# Mutations at the interface of a nanobody designed against MJ0582

The target is the uncharacterized protein MJ0582 from Methanocaldococcus jannaschii.

Target sequence: MKVAIIACQKMVEMGCPGKEACVSCFKAINEKSGAFERYKDVELVAFTTCGGCPGRRFPMRVKLLKTAAGAEAIHIANCTFLQPECPYINFDEICKKLMEELEIPIVFGTHTLVKKGEVVCTCGDNKE

Starting nanobody, numbered sequentially along the chain: EVQLVESGGGLVQPGGSLRLSCAASGFTFRLLEMGWFRQAPGQEREFVALIGRVDGYTDYSDSARGRFTISRDNAKNTVYLQMNSLKPEDTGVYFCAASTSYPYRRSSEYSYWGQGTQVTVSS

A model of the two together, with the target as the first chain:
Amino acid sequence: MKVAIIACQKMVEMGCPGKEACVSCFKAINEKSGAFERYKDVELVAFTTCGGCPGRRFPMRVKLLKTAAGAEAIHIANCTFLQPECPYINFDEICKKLMEELEIPIVFGTHTLVKKGEVVCTCGDNKE
Amino acid sequence: EVQLVESGGGLVQPGGSLRLSCAASGFTFRLLEMGWFRQAPGQEREFVALIGRVDGYTDYSDSARGRFTISRDNAKNTVYLQMNSLKPEDTGVYFCAASTSYPYRRSSEYSYWGQGTQVTVSS
Repeated sequence: MKVAIIACQKMVEMGCPGKEACVSCFKAINEKSGAFERYKDVELVAFTTCGGCPGRRFPMRVKLLKTAAGAEAIHIANCTFLQPECPYINFDEICKKLMEELEIPIVFGTHTLVKKGEVVCTCGDNKE
Repeated sequence: EVQLVESGGGLVQPGGSLRLSCAASGFTFRLLEMGWFRQAPGQEREFVALIGRVDGYTDYSDSARGRFTISRDNAKNTVYLQMNSLKPEDTGVYFCAASTSYPYRRSSEYSYWGQGTQVTVSS
């Protein structure tokens, strides 16, 4: 499975939880854990960001993960759903449209899965 | 909106077989992760099986493994549960479930649900 990760640019610049880099996402890929554990094999073909607030480039950047990098599944990194979550991008709406257009899965989460209305990670709680 | 409609439930003797069907609409079916759950009276919904949208991934509960087979037909937008060697313990309402994420065995991981179809296994 050729997998791409797209993360929150602001959080990448500040440092992901753990404060130095995107360590948890790369560990999850290398260990085939979290959201990746169900794949037979996993190959990370791209890692990118939303392009910055207010995320106008996010849809184009997601498309490029398939068209340029050959991704067969795209994972939105957990940092995107931290408190406070991204106020600019309606991920539920945009990702459903992108999934149908690109005909590949777009999954919320990397080192853990993100449940609808709940963030399941060490970074914070989701009250809904 | 994703809509799921189950069919194929009924009354069967122990050792018998049933095939459940679930027709999906309102989203691109081949992009859905599909699962089956069951609920006996007074019990919580119990995981039975799931079938992934990629790599032919399947998973079964311990009670279903070796007796039940989940399959999908993307051309017909339908997921199936073939149930063989049925036991009285298999009695309950069977629900089709779907997700656009990667669900596993917990019902909370599935966003869309059918109304259910009754399966009764009695002598």

All structures and binding effects described here are computed predictions, not measurements.

## Central CDR3 and the neighboring loops

The Y57H/Y102F variant is predicted to be probably less able to bind than the starting design, the first incumbent. Binder Y57, in CDR2, rests against target R38, while binder Y102, in CDR3, lies among target R38, Y39, V107 and L113 and hydrogen-bonds to Y39. Phenylalanine lacks the tyrosine hydroxyl, but the variant cannot be placed reliably on the target, and neither mutation can be singled out.

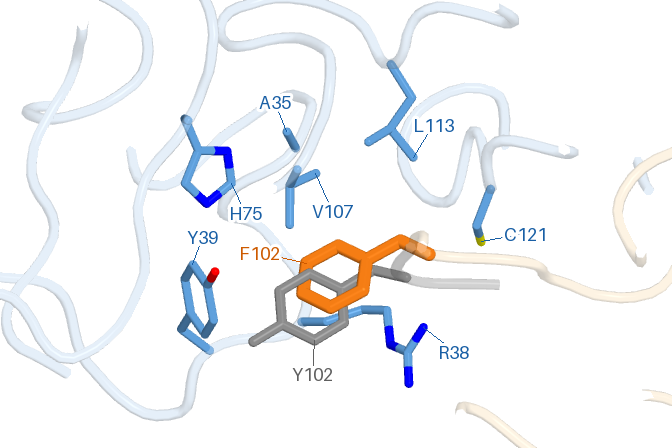
Y102F is shown with the old side chain in gray, the new one in orange and target residues, including R38, Y39, V107 and L113, in blue. Dashes in these pictures mark polar contacts in a single prediction; the discussion ignores those that don't recur across predictions.

For T100Y, the predicted change in binding is a decrease. In the incumbent, this small CDR3 residue sits against target M99. An aromatic ring may be too bulky for the site, although there is no dependable model of the new complex to confirm this.

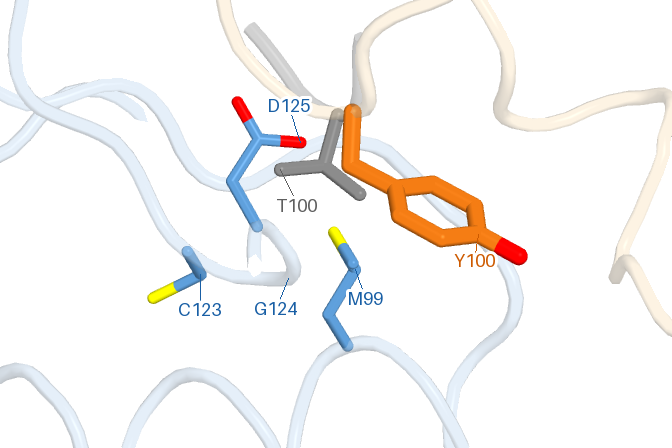
T100Y is shown with target M99, C123, G124 and D125.

The F27H variant seems, by calculation, to bind less strongly than the incumbent. Binder F27, in CDR1, lies against target K96 and E100. The new binding geometry is uncertain, but a smaller, more polar ring would plausibly cover the aliphatic parts of those side chains less well.

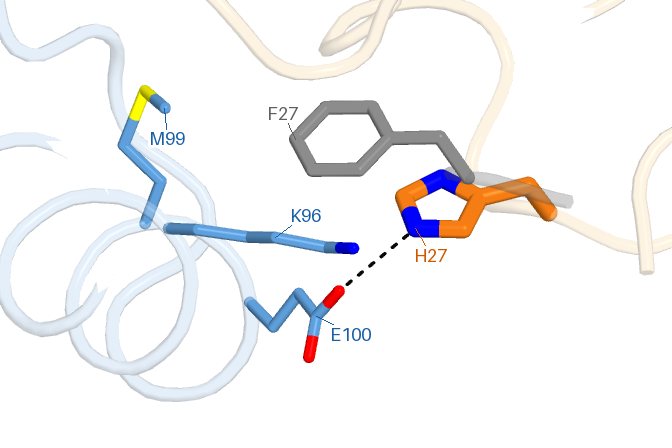
F27H is shown with target K96, M99 and E100.

With D55G in place, predicted binding is weaker than for the incumbent. Binder D55, in CDR2, only grazes target Y39 and K40, so its contacts do not explain the loss. Glycine may loosen the loop, though the variant yields no trustworthy pose.

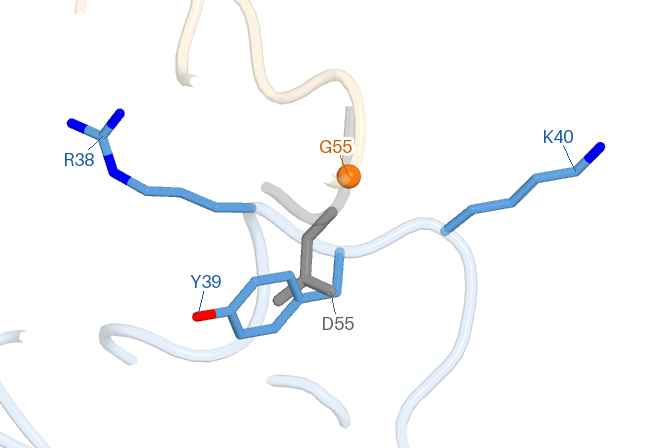
D55G is shown near target R38, Y39 and K40, with the old binder laid onto the new pose.

The D55G/P103A variant is expected to leave the nanobody less able to bind. Binder P103, in CDR3, hydrogen-bonds through its backbone to target R38, and alanine could relax that geometry. The complex is again poorly defined, and because D55G is unfavorable alone, the effect of P103A remains unknown.

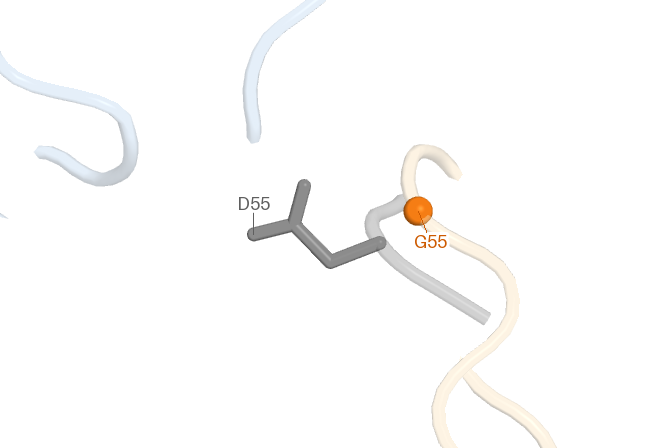
D55G in the double mutant is shown with the old binder laid onto the new pose and no target residue within drawing range.

## Polar side chains of CDR1 and CDR3

For R30S/S107E, the computed change in binding is negligible, and the starting design remains the incumbent. Binder R30, in CDR1, forms a salt bridge with target E103 and a hydrogen bond to its backbone; serine keeps neither. CDR3 position 107 has no lasting contact before or after. New interactions elsewhere, including a salt bridge from binder E1 to target K96, may offset the loss.

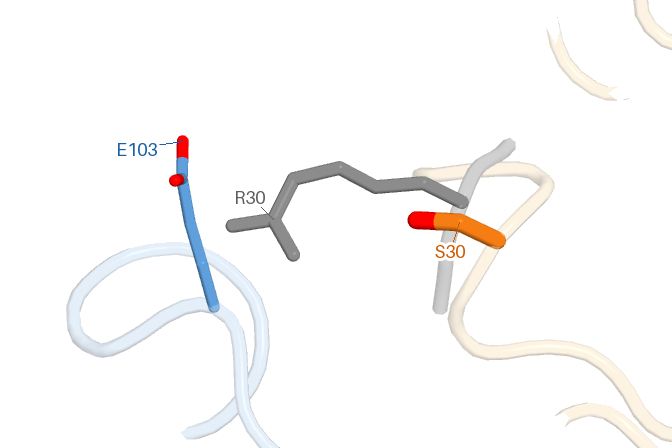
R30S is shown with target E103.

The S101N variant appears in the predictions to bind more strongly than the incumbent, and replaces it. Serine at this CDR3 position only brushes target V107, F108 and L113. Asparagine packs against target F108 and hydrogen-bonds to the backbones of F108 and V114. Its longer amide side chain probably reaches main-chain groups that the short hydroxyl cannot.

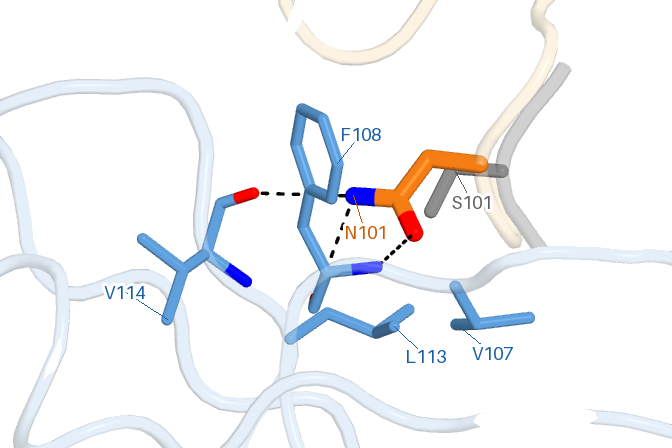
S101N is shown with target V107, F108, L113 and V114.

With R106S in place, modelled binding is weaker than for the new incumbent. There, binder R106 extends from CDR3 to target N126 and E128, forming a salt bridge with the latter. Serine instead hydrogen-bonds to target D125. Despite some new packing elsewhere, binder T100 loses target M99 and binder Y102 loses target Y39, so the cost may extend beyond the missing charge.

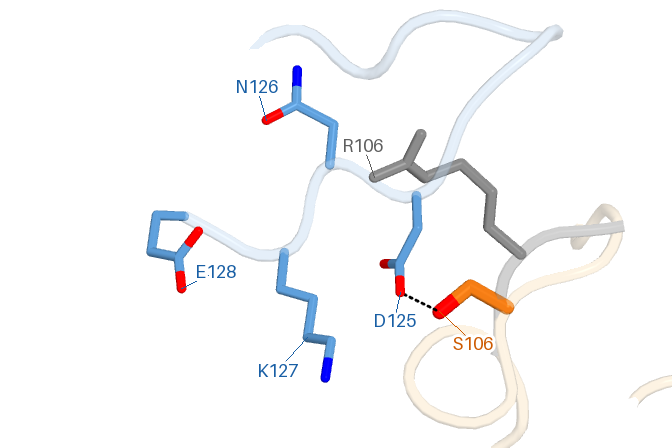
R106S is shown with target D125, N126, K127 and E128.

The Y57H/R106S variant is predicted to be less able to bind. Binder H57 stays against target R38 and adds a hydrogen bond to it, but binder S106 finds no steady partner to replace target E128. Hydrogen bonds from binder P103 to target R38 and from binder Y112 to target K96 also disappear. Histidine evidently does not rescue R106S.

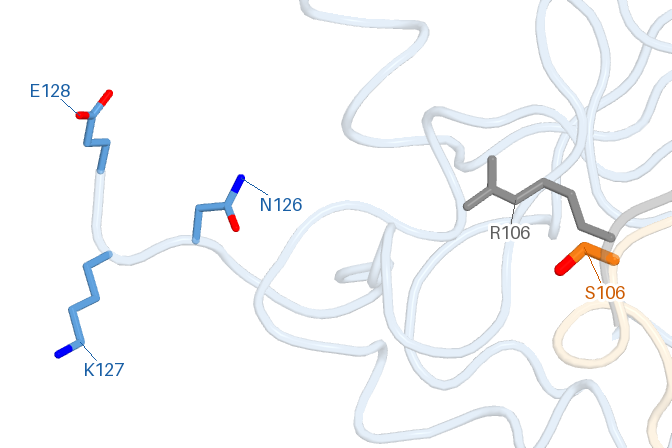
R106S in the double mutant is shown with target N126, K127 and E128.

## The nonpolar surface around target P105 and V107

For V54I/Y102I, the predicted change in binding is an increase, and both mutations join S101N in the incumbent. In CDR2, binder I54 keeps valine's contact with target M1 and exchanges target Y39 for P105. Binder I102 retains target R38, V107 and L113 but gives up H75 and Y39, including the hydrogen bond. Binder L31 also gains contact with target P105. Branched aliphatic side chains may fit this largely nonpolar surface better, although the contributions of the two mutations cannot be separated.

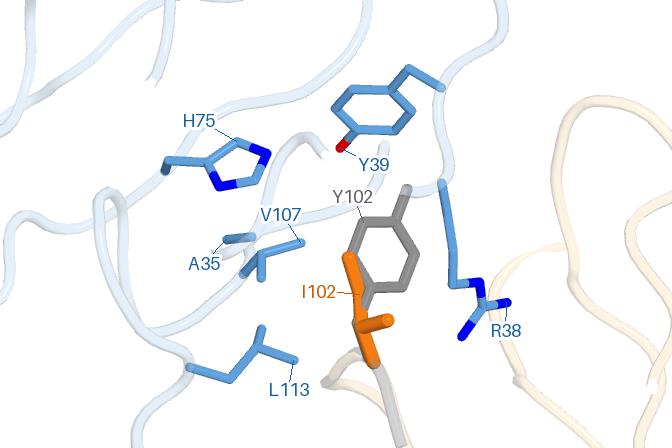
Y102I is shown with target A35, R38, Y39, H75, V107 and L113.

The L31Y/S108E variant seems, in the calculations, to bind far less strongly than the incumbent. Binder L31, in CDR1, nestles among target M99, E103, I104 and P105, while the backbone of binder S108, in CDR3, hydrogen-bonds to target K115. Tyrosine may overfill the leucine site, but no reliable complex emerges and neither mutation is tested alone.

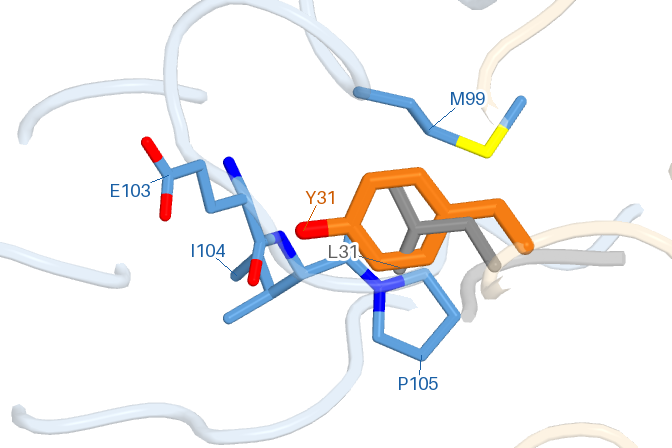
L31Y is shown with target M99, E103, I104 and P105.

## The target's R38 loop and K96 helix

With D55E in place, predicted binding is about the same as for the incumbent, which is retained. In this background, binder D55 touches target K40 and hydrogen-bonds to its backbone. The longer glutamate loses these contacts. Compensation may come from new pairings of binder E1, I54 and Y104 with target K96, Y39 and E37, respectively.

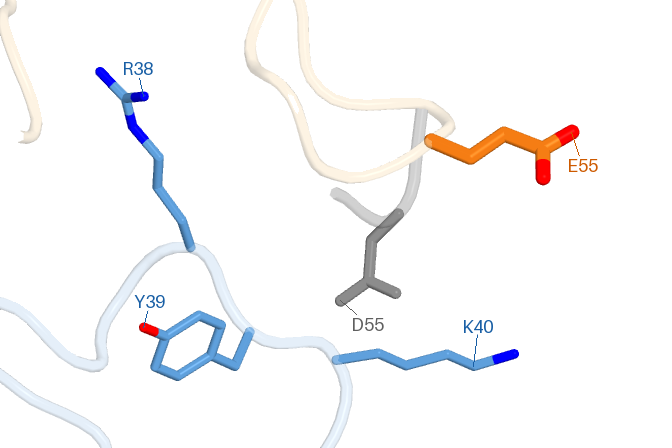
D55E is shown with target R38, Y39 and K40.

The Y57Q variant is expected to be less able to bind. Glutamine still contacts target R38 and adds a hydrogen bond to its backbone, but an aromatic face may suit the arginine better. Other contacts are both gained and lost; the losses include hydrogen bonds from binder D55 to target K40 and from binder Y112 to target K96.

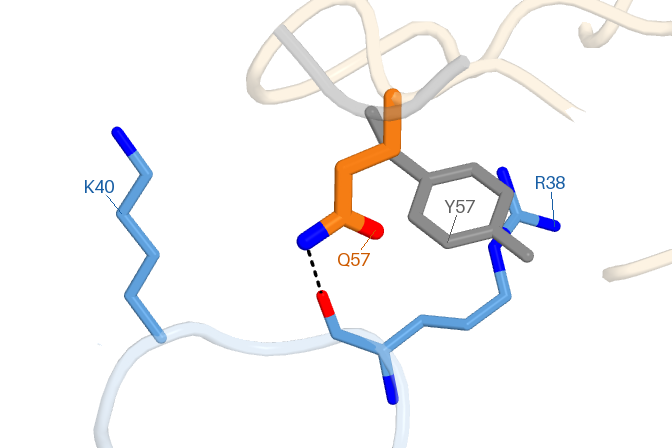
Y57Q is shown with target R38 and K40.

For F27Y, the computed effect is a decrease in binding. Binder F27 now spans K96, M99 and E100 on the target helix. Tyrosine hydrogen-bonds to the K96 backbone but leaves M99, and binder L31, I54 and T100 each lose some packing despite gains elsewhere. Accommodating the hydroxyl may shift the nanobody. Together with F27H, this suggests a preference for a nonpolar ring.

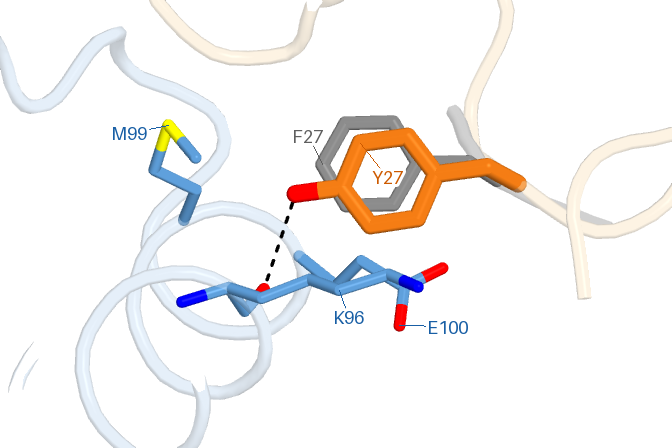
F27Y is shown with target K96, M99 and E100.

The P103E variant appears, as modelled, to bind far less strongly than the incumbent. The backbone hydrogen bond to target R38 survives, but the surroundings rearrange: binder D55 leaves target K40 for a salt bridge with R38, and binder I54 loses target M1. Proline's value may therefore lie in holding the shape of CDR3.

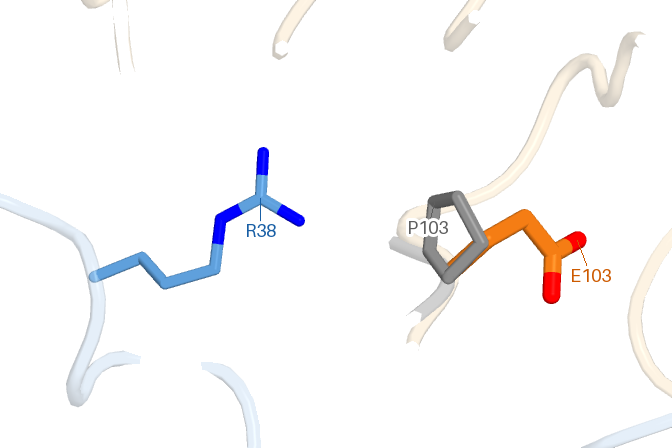
P103E is shown with target R38.

## CDR3 beside target V114 and K115

With E109D in place, predicted binding is stronger than for the incumbent, and the mutation is carried forward. Glutamate at this CDR3 position has no persistent target contact, whereas aspartate forms a salt bridge with target K115. Since the charge is unchanged, the shorter, less flexible side chain probably holds its carboxylate in a better position.

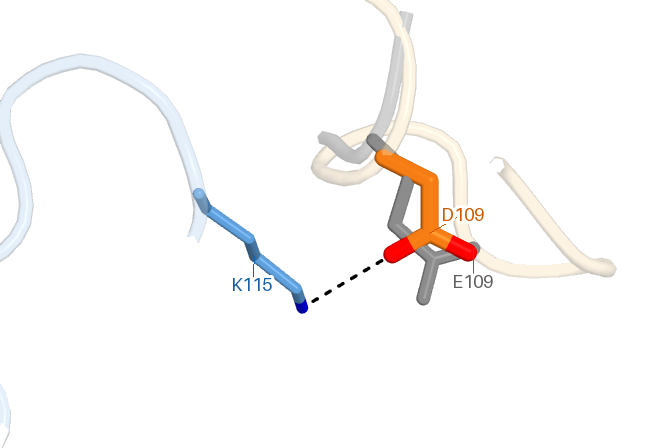
E109D is shown with target K115.

The S108D variant is predicted to be about as able to bind as the incumbent, and is not adopted. Both serine and aspartate only skim target K115, so the added charge creates no salt bridge. Binder D55 loses its hydrogen bond to the backbone of target K40 with little apparent consequence.

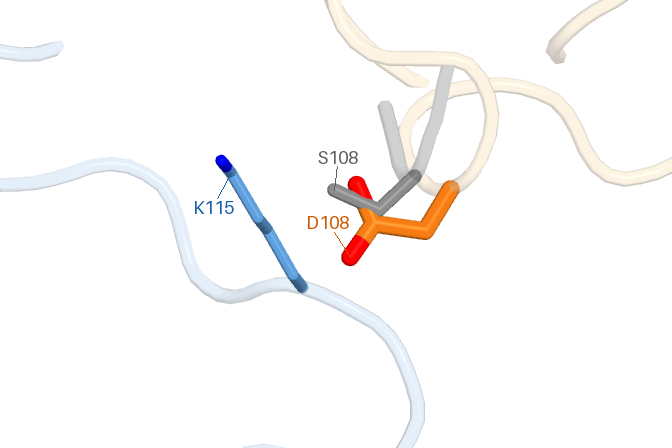
S108D is shown with target K115.

For N101S/D109E, which restores two starting residues, the predicted change in binding is a decrease. Binder S101 loses the hydrogen bonds to the backbones of target F108 and V114, and binder E109 loses the salt bridge with target K115. This agrees with the separate gains from the forward mutations.

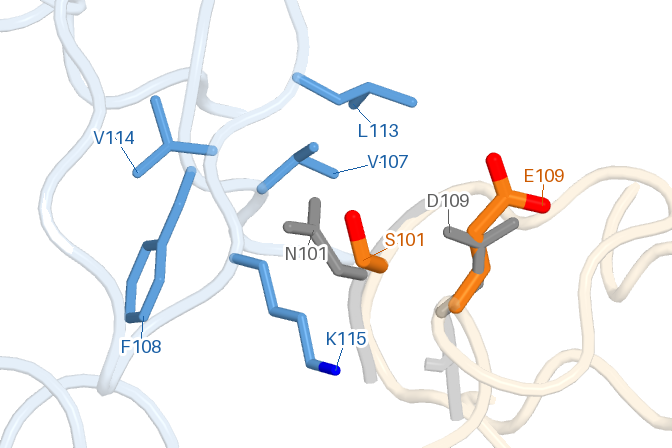
N101S and D109E are shown with target V107, F108, L113, V114 and K115.

## The interface as a whole

The best design carries V54I, S101N, Y102I and E109D. It is predicted to bind far better than the starting nanobody, with moderate confidence in the modelled interface.

Final sequence: EVQLVESGGGLVQPGGSLRLSCAASGFTFRLLEMGWFRQAPGQEREFVALIGRIDGYTDYSDSARGRFTISRDNAKNTVYLQMNSLKPEDTGVYFCAASTNIPYRRSSDYSYWGQGTQVTVSS

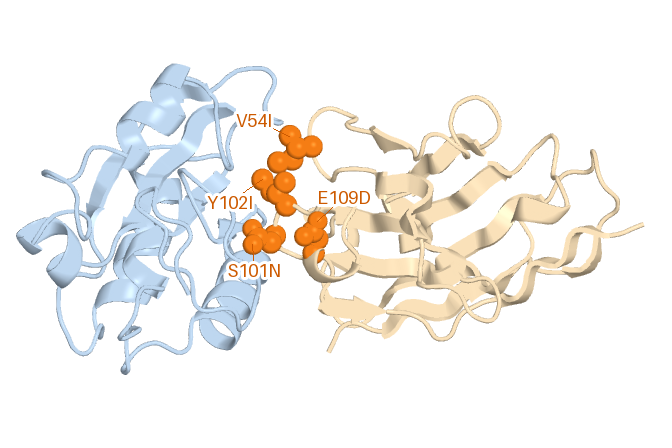
The final complex is shown with the target in pale blue, the binder in pale orange and the side chains that differ from the start as orange spheres.

The predictions favor a binder that covers the target's nonpolar surface with suitably sized side chains. Binder F27 and the small T100 meet the helix around target M99, binder L31 and I54 meet target P105, and binder I102 meets target V107 and L113. The two isoleucines are supported only as a pair.

Polar contacts are favored where length and geometry match: asparagine at binder 101 for the backbones of target F108 and V114, and aspartate at binder 109 for target K115. Target R38 is met by the binder's acidic E33, aromatic Y57 and Y104, and the backbone of P103. Arginine is preferred to serine at binder 106, although its partners vary between models.

The predictions disfavor polar rings at binder 27, tyrosine at 100, glycine at 55, glutamine at 57 and especially glutamate at 103 or the L31Y/S108E pair. A new hydrogen bond is not enough when existing contacts are lost with it, so the favored additions are those that leave the surrounding packing intact.